Interviewer: The starting design is a nanobody against a type II toxin-antitoxin system HicA family toxin.

Target: MSDTLEATKRELEGAGIAYTVEQGRRHYKVRFTVRGKPLMVTCSRTSSDHRAALNARLQVRREIRRALELT

Starting binder: QVQLQESGGGLVQPGGSLRLSCAASGFTIRNYMMYWVRQAPEKGLEWVSTIFLNGYMIYYKDSVKGRFTVSRDNAKNTLYLQMNSLKPEDAAQYYCAALNTRDLGQEEYRGQGTQVTVSS

Predicted complex (target, then binder):
């Protein structure tokens, strides 16, 4: 499990957001919904960079913010 | 019977403060994303603030950031919105809402609202 996938899962689990993970050739696709807006982030399968993990967490938060603002 | 009941609205002068409460009954808010929306006459609902479980993430509309504070008390089953430095543009009917983000069907409840009026 890549550091970026683990960071993404931890962020969503901390927020109490249900998600699904689909494994592709080079990436995981993590899908979740906030207020009826479907959202998706991708995670590298091979990344172990701590900066990549931080960026994954920030991406999750930005996607959530975007969904909240669209209402 | 599931209910969200807002209270604490009223008439206040610009620059004043109000604290809204939203008491939940028939369910526990612990596992719910809680949020505030507002509606001025002849406008759609406008998102104001959201607080996730245990306060893990808290978001504010940019125009209220720094003036409003959302909080939750799971033991009292209640959501709060502290509104400071109120402006005329904040006048609206304020609704609280609860969304079960752990359920992919995303069950949602909404209250009947409380009126906030800001006038000189």
């Amino acid at each position: 499990m890549s550091d970026t996938l683990e960071a993404t899962k931890r962020e969503l689990e901390g927020a109490g957001i249900a998600y699904t993970v689909e494994q592709g050739r080079r990436h995981y696709k993590v899908r979740f919904t906030v207020r009826g807006k479907p959202l998706m982030v991708t995670c590298s399968r091979t990344s172990s960079d701590h900066r990549a993990a931080l960026n994954a967490r920030l991406q999750v938060r930005r996607e959530i913010r975007r969904a909240l603002e669209l209402t | 019977q599931v209910q969200l009941q807002e209270s604490g609205g009223g008439l206040v002068q610009p620059g004043g403060s109000l604290r809204l409460s939203c008491a939940a009954s028939g369910f526990t808010i612990r596992n719910y994303m809680m949020y505030w929306v507002r509606q001025a006459p002849e406008k759609g609902l406008e998102w104001v603030s959201t607080i996730f479980l245990n306060g893990y993430m808290i978001y504010y509309k940019d125009s209220v950031k720094g003036r409003f504070t959302v909080s939750r008390d799971n033991a009292k089953n209640t959501l709060y919105l502290q509104m400071n430095s109120l402006k005329p543009e904040d006048a609206a009917q304020y609704y609280c809402a609860a969304l079960n983000t752990r359920d992919l069907g995303q069950e949602e409840y909404r209250g009947q609202g409380t009126q906030v009026t800001v006038s000189s």

Numbering runs sequentially along each chain, not by an antibody scheme. How does the binder sit?

Designer: Its CDR2 and nearby framework cover the target's helices around Ala15, Ile64 and Leu68. CDR3 follows the target loop from Gly16 to Ala18 and, with CDR1, meets target Arg35. All structures and binding effects here are predictions, not measurements.

Interviewer: Would skipping Y56W mean missing a better binder?

Designer: No, predicted binding is about the same. Either ring in CDR2 lies against target Glu11, Gly14 and Ala15. Tryptophan trades tyrosine's hydrogen bond to Glu11 for one to that residue's backbone, and its own backbone bonds to target Arg61. The binder keeps Tyr56.

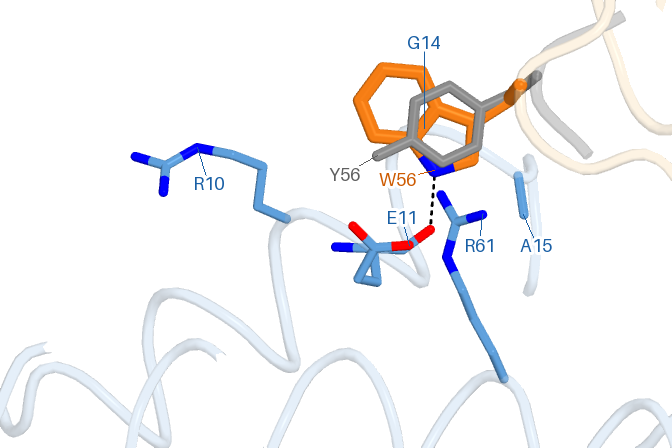
Y56W near target Glu11, Gly14 and Ala15, with the old side chain gray, the new orange and target residues blue. The close-ups each come from a single predicted structure, whose polar contacts are dashed; only those that persist from model to model count as bonds in the text.

Interviewer: After Y59F+L104F, how well does it bind?

Designer: Probably better, so this becomes the working design. In CDR2, Phe59 loses the hydrogen bond to the target's Arg61 backbone but rests against Arg61, Ile64, Arg65 and Leu68. In CDR3, Leu104 only grazes target Ala18, whereas Phe104 covers Ala18, Tyr19 and Thr20. Binder Met57 also reaches target Glu11. Added packing may help, but neither substitution can be credited alone.

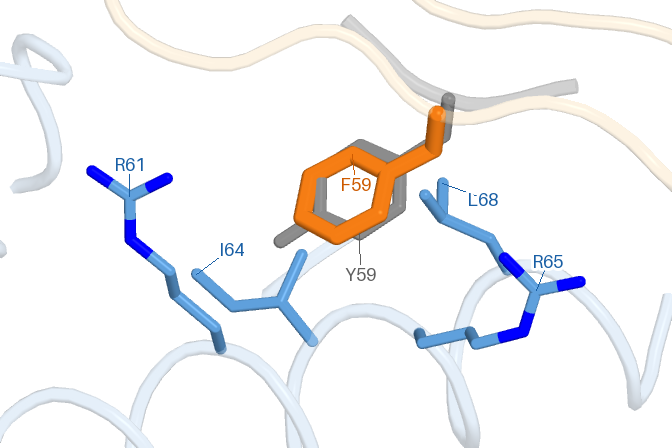
Y59F beside target Arg61, Ile64, Arg65 and Leu68.

Interviewer: What does T101L do to complex formation?

Designer: It is predicted to be disfavoured. This CDR3 residue keeps its backbone pairing with target Ala18 and contact with Ile17, and adds Val34, but loses its hydrogen bond to the Gly16 backbone. Leucine may be the wrong shape for this spot.

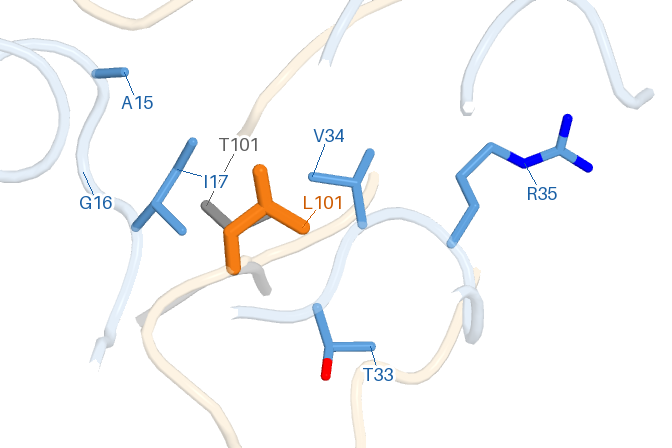
T101L near target Gly16, Ile17 and Val34.

Interviewer: Is F59Y+R102K predicted to strengthen or weaken binding?

Designer: Predicted to weaken it greatly. Tyr59 regains its bond to the target's Arg61 backbone, while binder Met57 leaves target Glu11. In CDR3, lysine meets target Gly16 just as arginine does. These small contact changes don't explain so large a loss.

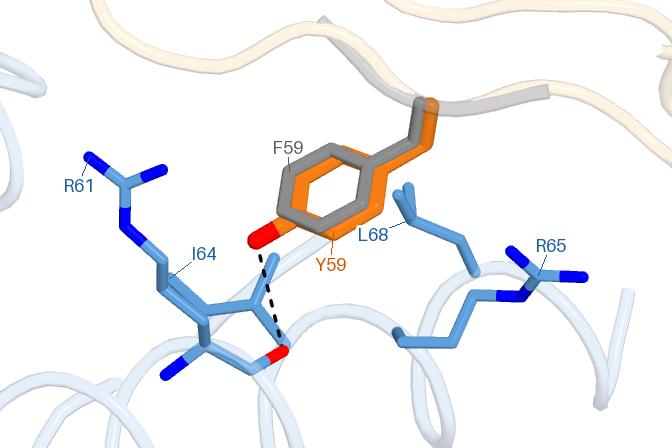
F59Y beside target Arg61, Ile64, Arg65 and Leu68.

Interviewer: Up, down or flat: how does L99Q affect binding?

Designer: Flat, by prediction. Glutamine in CDR3 keeps leucine's contact with target Arg35 and adds a hydrogen bond to its backbone. Binder Gln106, however, loses bonds to the target's Arg35 and Gly36 backbone, perhaps cancelling the benefit. The working design stands.

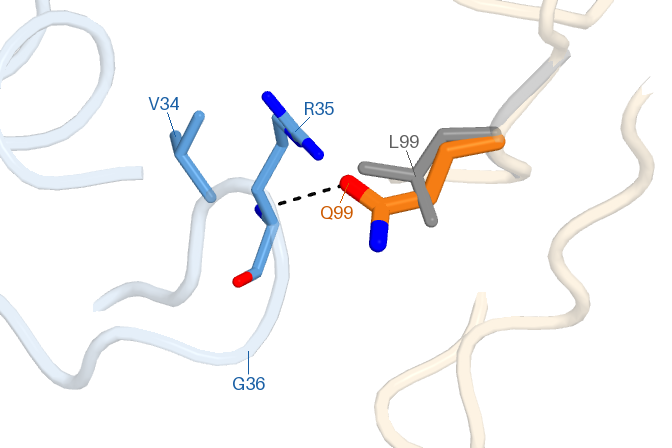
L99Q beside target Val34, Arg35 and Gly36.

Interviewer: Quick check on T101S: gain, loss or wash?

Designer: A predicted loss. Serine retains threonine's contacts with target Gly16, Ile17 and Ala18, so those offer no explanation. The missing methyl group may fill space or steady the binder's loop.

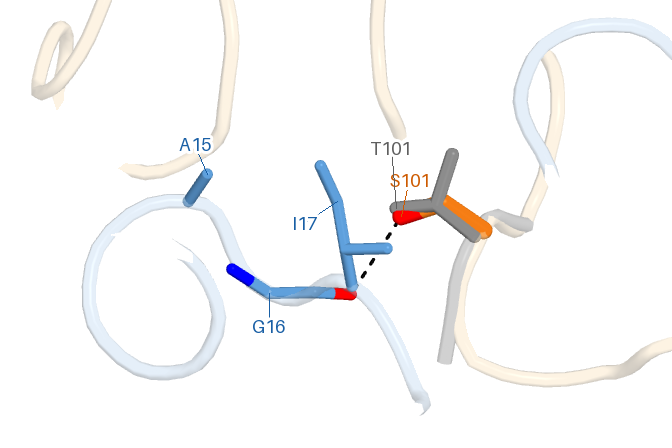
T101S beside target Ala15, Gly16 and Ile17.

Interviewer: Would skipping Y56S+F104S mean missing a better binder?

Designer: No, predicted binding declines. Ser56 hydrogen-bonds with target Gly14 and Arg61 but gives up the ring's hold on Glu11, Gly14 and Ala15. Ser104 makes no lasting contact. Binder Met57 also leaves target Glu11 and Ala15, though binder Leu53 picks up the latter. Lost packing is a plausible cause, with each site's share unclear.

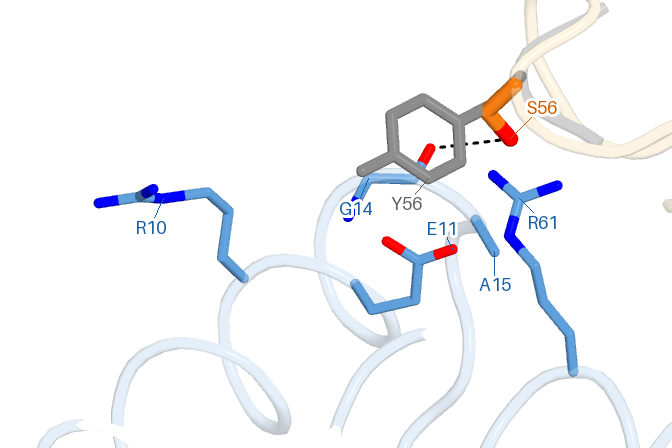
Y56S near target Glu11, Gly14, Ala15 and Arg61.

Interviewer: How well does the F59V variant bind?

Designer: Probably far less well. Phenylalanine spans target Arg61, Ile64, Arg65 and Leu68, while valine reaches only Arg65, and binder Met57 loses target Ala15. This helix face seems to need a broad side chain.

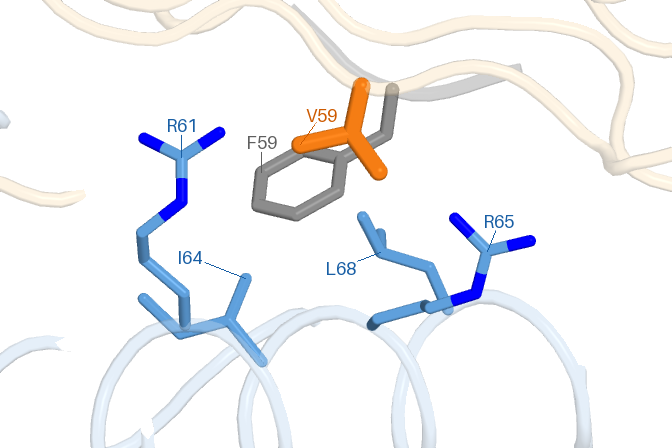
F59V beside target Arg61, Ile64, Arg65 and Leu68.

Interviewer: How does T101V affect complex formation?

Designer: It is predicted to be about unchanged, so Thr101 stays. Valine keeps target Ile17 and Ala18 but cannot hydrogen-bond to Gly16, and binder Phe104 loses target Thr20. Valine shares threonine's compact, beta-branched shape, which serine and leucine lack, suggesting that shape matters more than the hydroxyl.

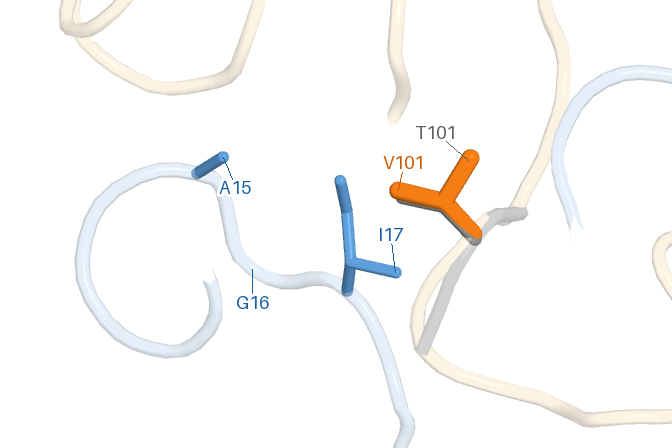
T101V beside target Ala15, Gly16 and Ile17.

Interviewer: Does Y35W+Y56N strengthen or weaken binding?

Designer: It is predicted to weaken it sharply. In CDR1, Trp35 extends beyond target Arg35 to Leu68 and Thr71, while Asn56 retains only target Gly14. The pose shifts: binder Met33 and Leu99 leave target Arg35, and Thr101 loses its bond to target Gly16, although Phe104 gains target Ile17 and Arg35. Added bulk at 35, the lost ring at 56, or both could be responsible.

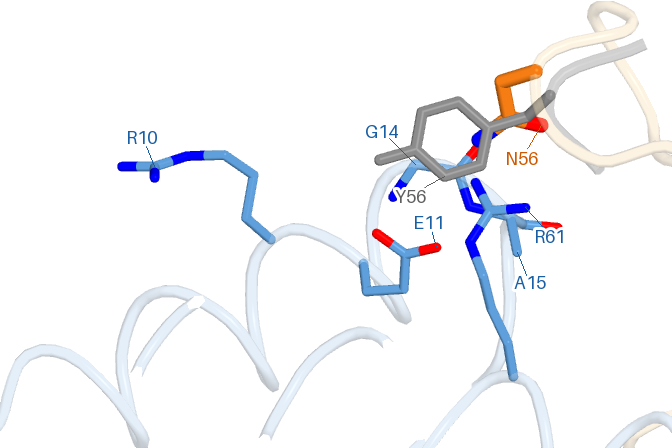
Y56N near target Glu11, Gly14 and Ala15.

Interviewer: Up, down or flat for T101N+Q106E?

Designer: Down, as modelled. Asn101 loses the bond to target Gly16 and lacks beta branching. In CDR3, Glu106 gives up target Thr33 and leans on Arg35. That fits the apparent shape preference at 101, but either substitution could contribute.

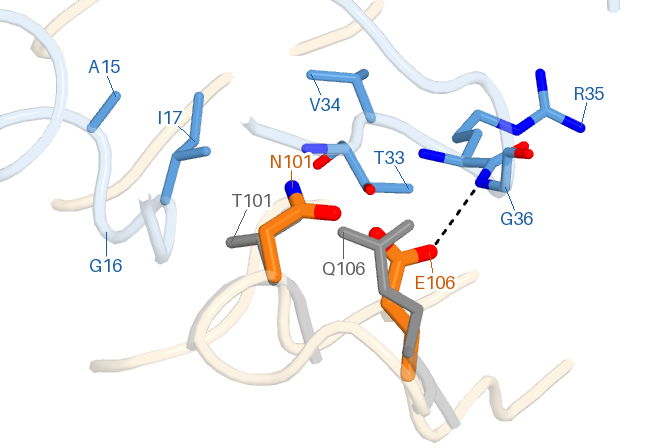
T101N+Q106E near target Gly16, Ile17, Thr33 and Arg35.

Interviewer: And L99E: gain, loss or wash?

Designer: A predicted gain, and it joins the working design. Glutamate replaces leucine's packing against target Arg35 with a hydrogen bond to its backbone. Binder Met33, Leu53 and Phe104 gain target Val34, Ala15 and Thr33, respectively. Phe104 leaves target Thr20, and binder Arg102 and Gln106 each lose a hydrogen bond. Glutamine bonds to the same backbone without benefit, so negative charge near the arginine may be what helps, though no salt bridge appears.

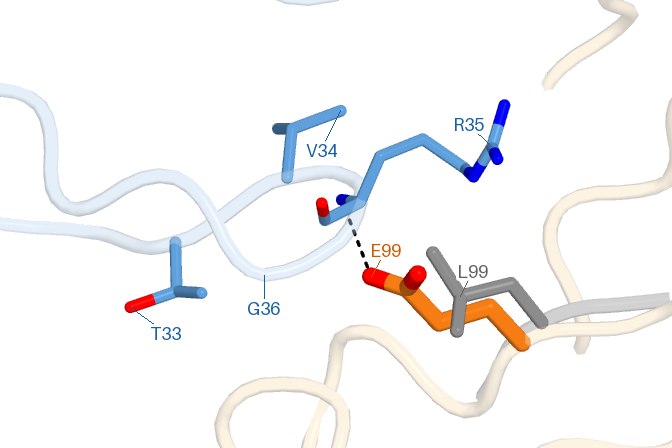
L99E beside target Thr33, Val34, Arg35 and Gly36.

Interviewer: Would skipping F104I mean missing a better binder?

Designer: No, expected binding is about level with the new working design. The ring's contacts with target Ala18, Tyr19 and Thr33 shrink to a brush with Thr33. New backbone bonds from binder Gly105 to target Arg35 and Gly36 might compensate.

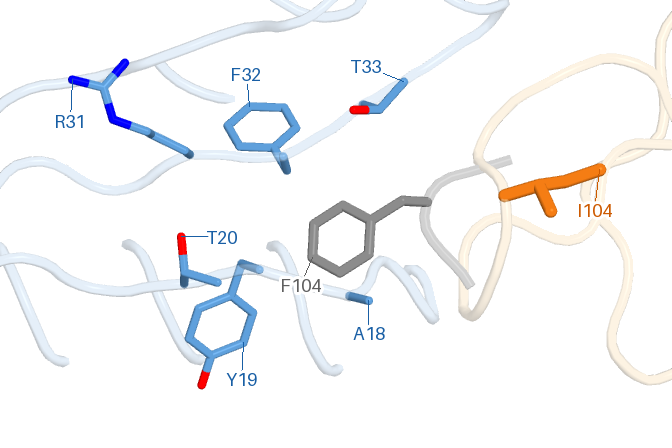
F104I near target Ala18, Tyr19 and Thr33.

Interviewer: After F104V, how well does it bind?

Designer: Probably about as well as before. Valine has no stable contact with the target, and no compensating bonds appear. Phe104 stays, but its packing seems dispensable in this design.

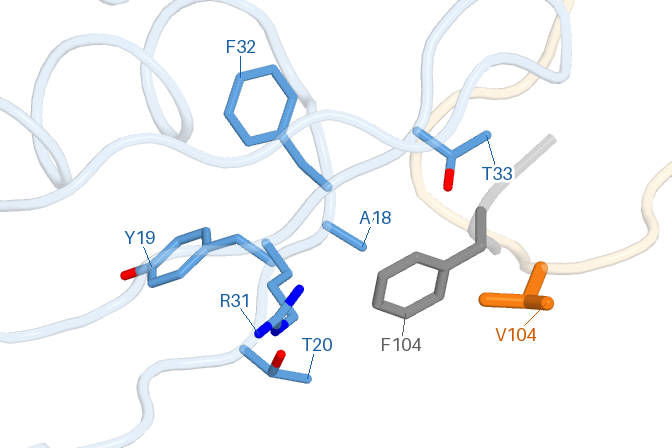
F104V near target Ala18, Tyr19 and Thr33.

Interviewer: What does R102Y do to complex formation?

Designer: It is predicted to be disfavoured. Tyrosine touches target Gly16 as arginine does and adds a backbone bond there, while binder Leu53 loses target Ala15. Both variants at 104 lose that contact harmlessly, so the cause is unclear.

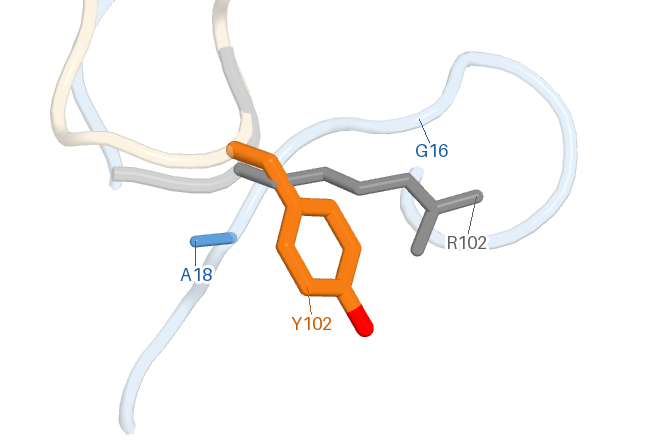
R102Y beside target Gly16 and Ala18.

Interviewer: Does T50F strengthen or weaken binding?

Designer: The prediction is much weaker binding. This CDR2 position still touches target Leu68, but binder Trp47 no longer does. Binder Tyr35 loses its hydrogen bond to target Arg35 and Met33 leaves target Val34, although Glu99 gains packing against Arg35. The ring probably crowds its neighbours.

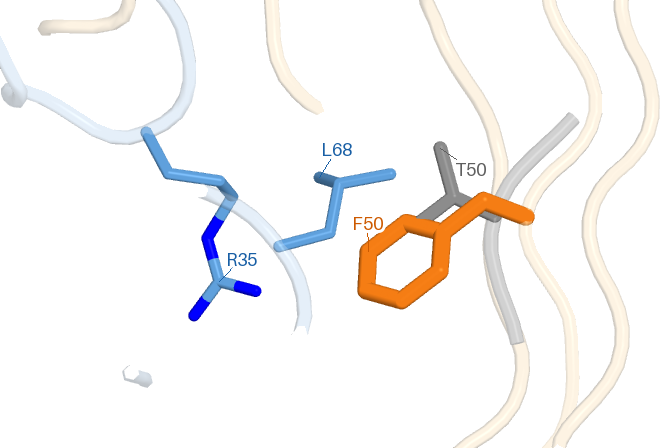
T50F near target Arg35 and Leu68.

Interviewer: Up, down or flat for M33D?

Designer: Far down, by prediction. In CDR1, Met33 lies against target Val34 and Arg35. The variant cannot be placed reliably, so its contacts are unknown. A short, charged side chain may be costly where methionine supplies nonpolar packing, even beside an arginine.

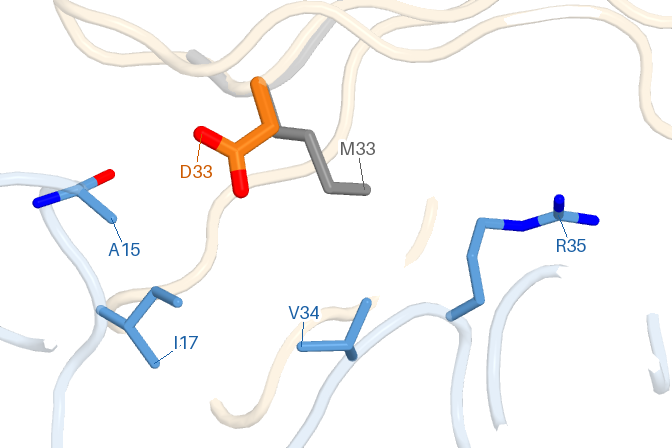
M33D laid onto the earlier design's pose, near target Val34 and Arg35.

Interviewer: Y56N+R102L: gain, loss or wash?

Designer: A predicted loss. Asn56 exchanges tyrosine's packing and its bond to target Glu11 for a bond to the Gly14 backbone. Leu102 still touches target Gly16 and adds a backbone bond. Losing the ring may hurt, but so may losing the arginine.

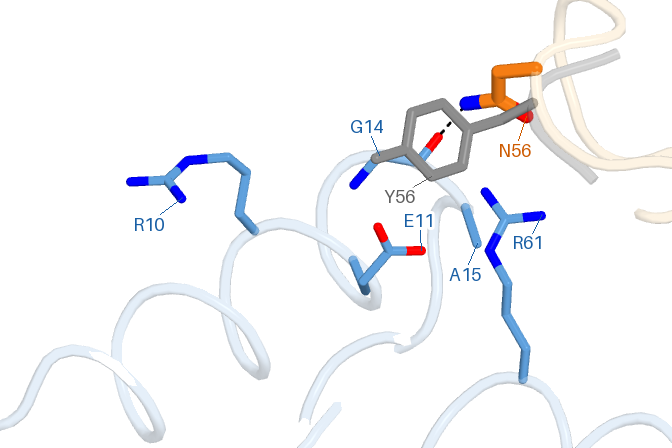
Y56N near target Glu11, Gly14 and Ala15.

Interviewer: Which design comes out best overall?

Designer: The one carrying Y59F+L99E+L104F. It is predicted to bind far better than the start, with a confidently modelled interface.

Final binder: QVQLQESGGGLVQPGGSLRLSCAASGFTIRNYMMYWVRQAPEKGLEWVSTIFLNGYMIFYKDSVKGRFTVSRDNAKNTLYLQMNSLKPEDAAQYYCAAENTRDFGQEEYRGQGTQVTVSS

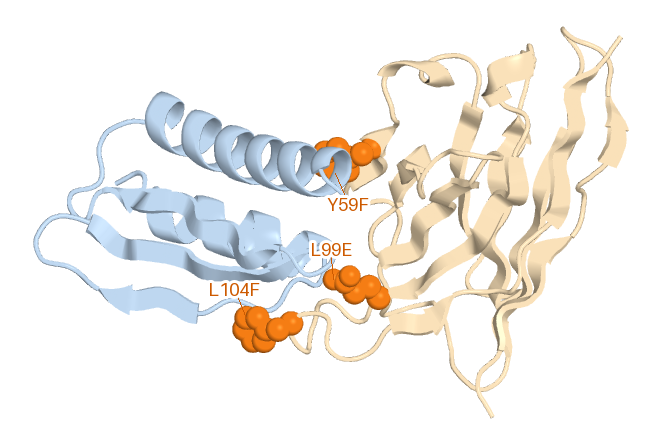
The final complex, target pale blue and binder pale orange, with side chains that differ from the start as orange spheres.

Interviewer: What does this target want from a binder?

Designer: The predictions favour aromatic cover on its helices: phenylalanine at binder position 59 and tyrosine or tryptophan at 56. The preference for phenylalanine over tyrosine, and the need for a ring at 56, rest on paired substitutions. Along the target's loops, they favour glutamate at 99 near target Arg35, threonine or valine at 101 against target Ile17, and keeping Arg102. Position 104 tolerates smaller nonpolar residues.

They also favour keeping the binder's Met33, Tyr35 and Thr50. Avoid aspartate at 33, a bulky ring at 50, a small side chain at 59 and losing beta branching at 101, and don't count on an extra hydrogen bond alone to improve predicted binding.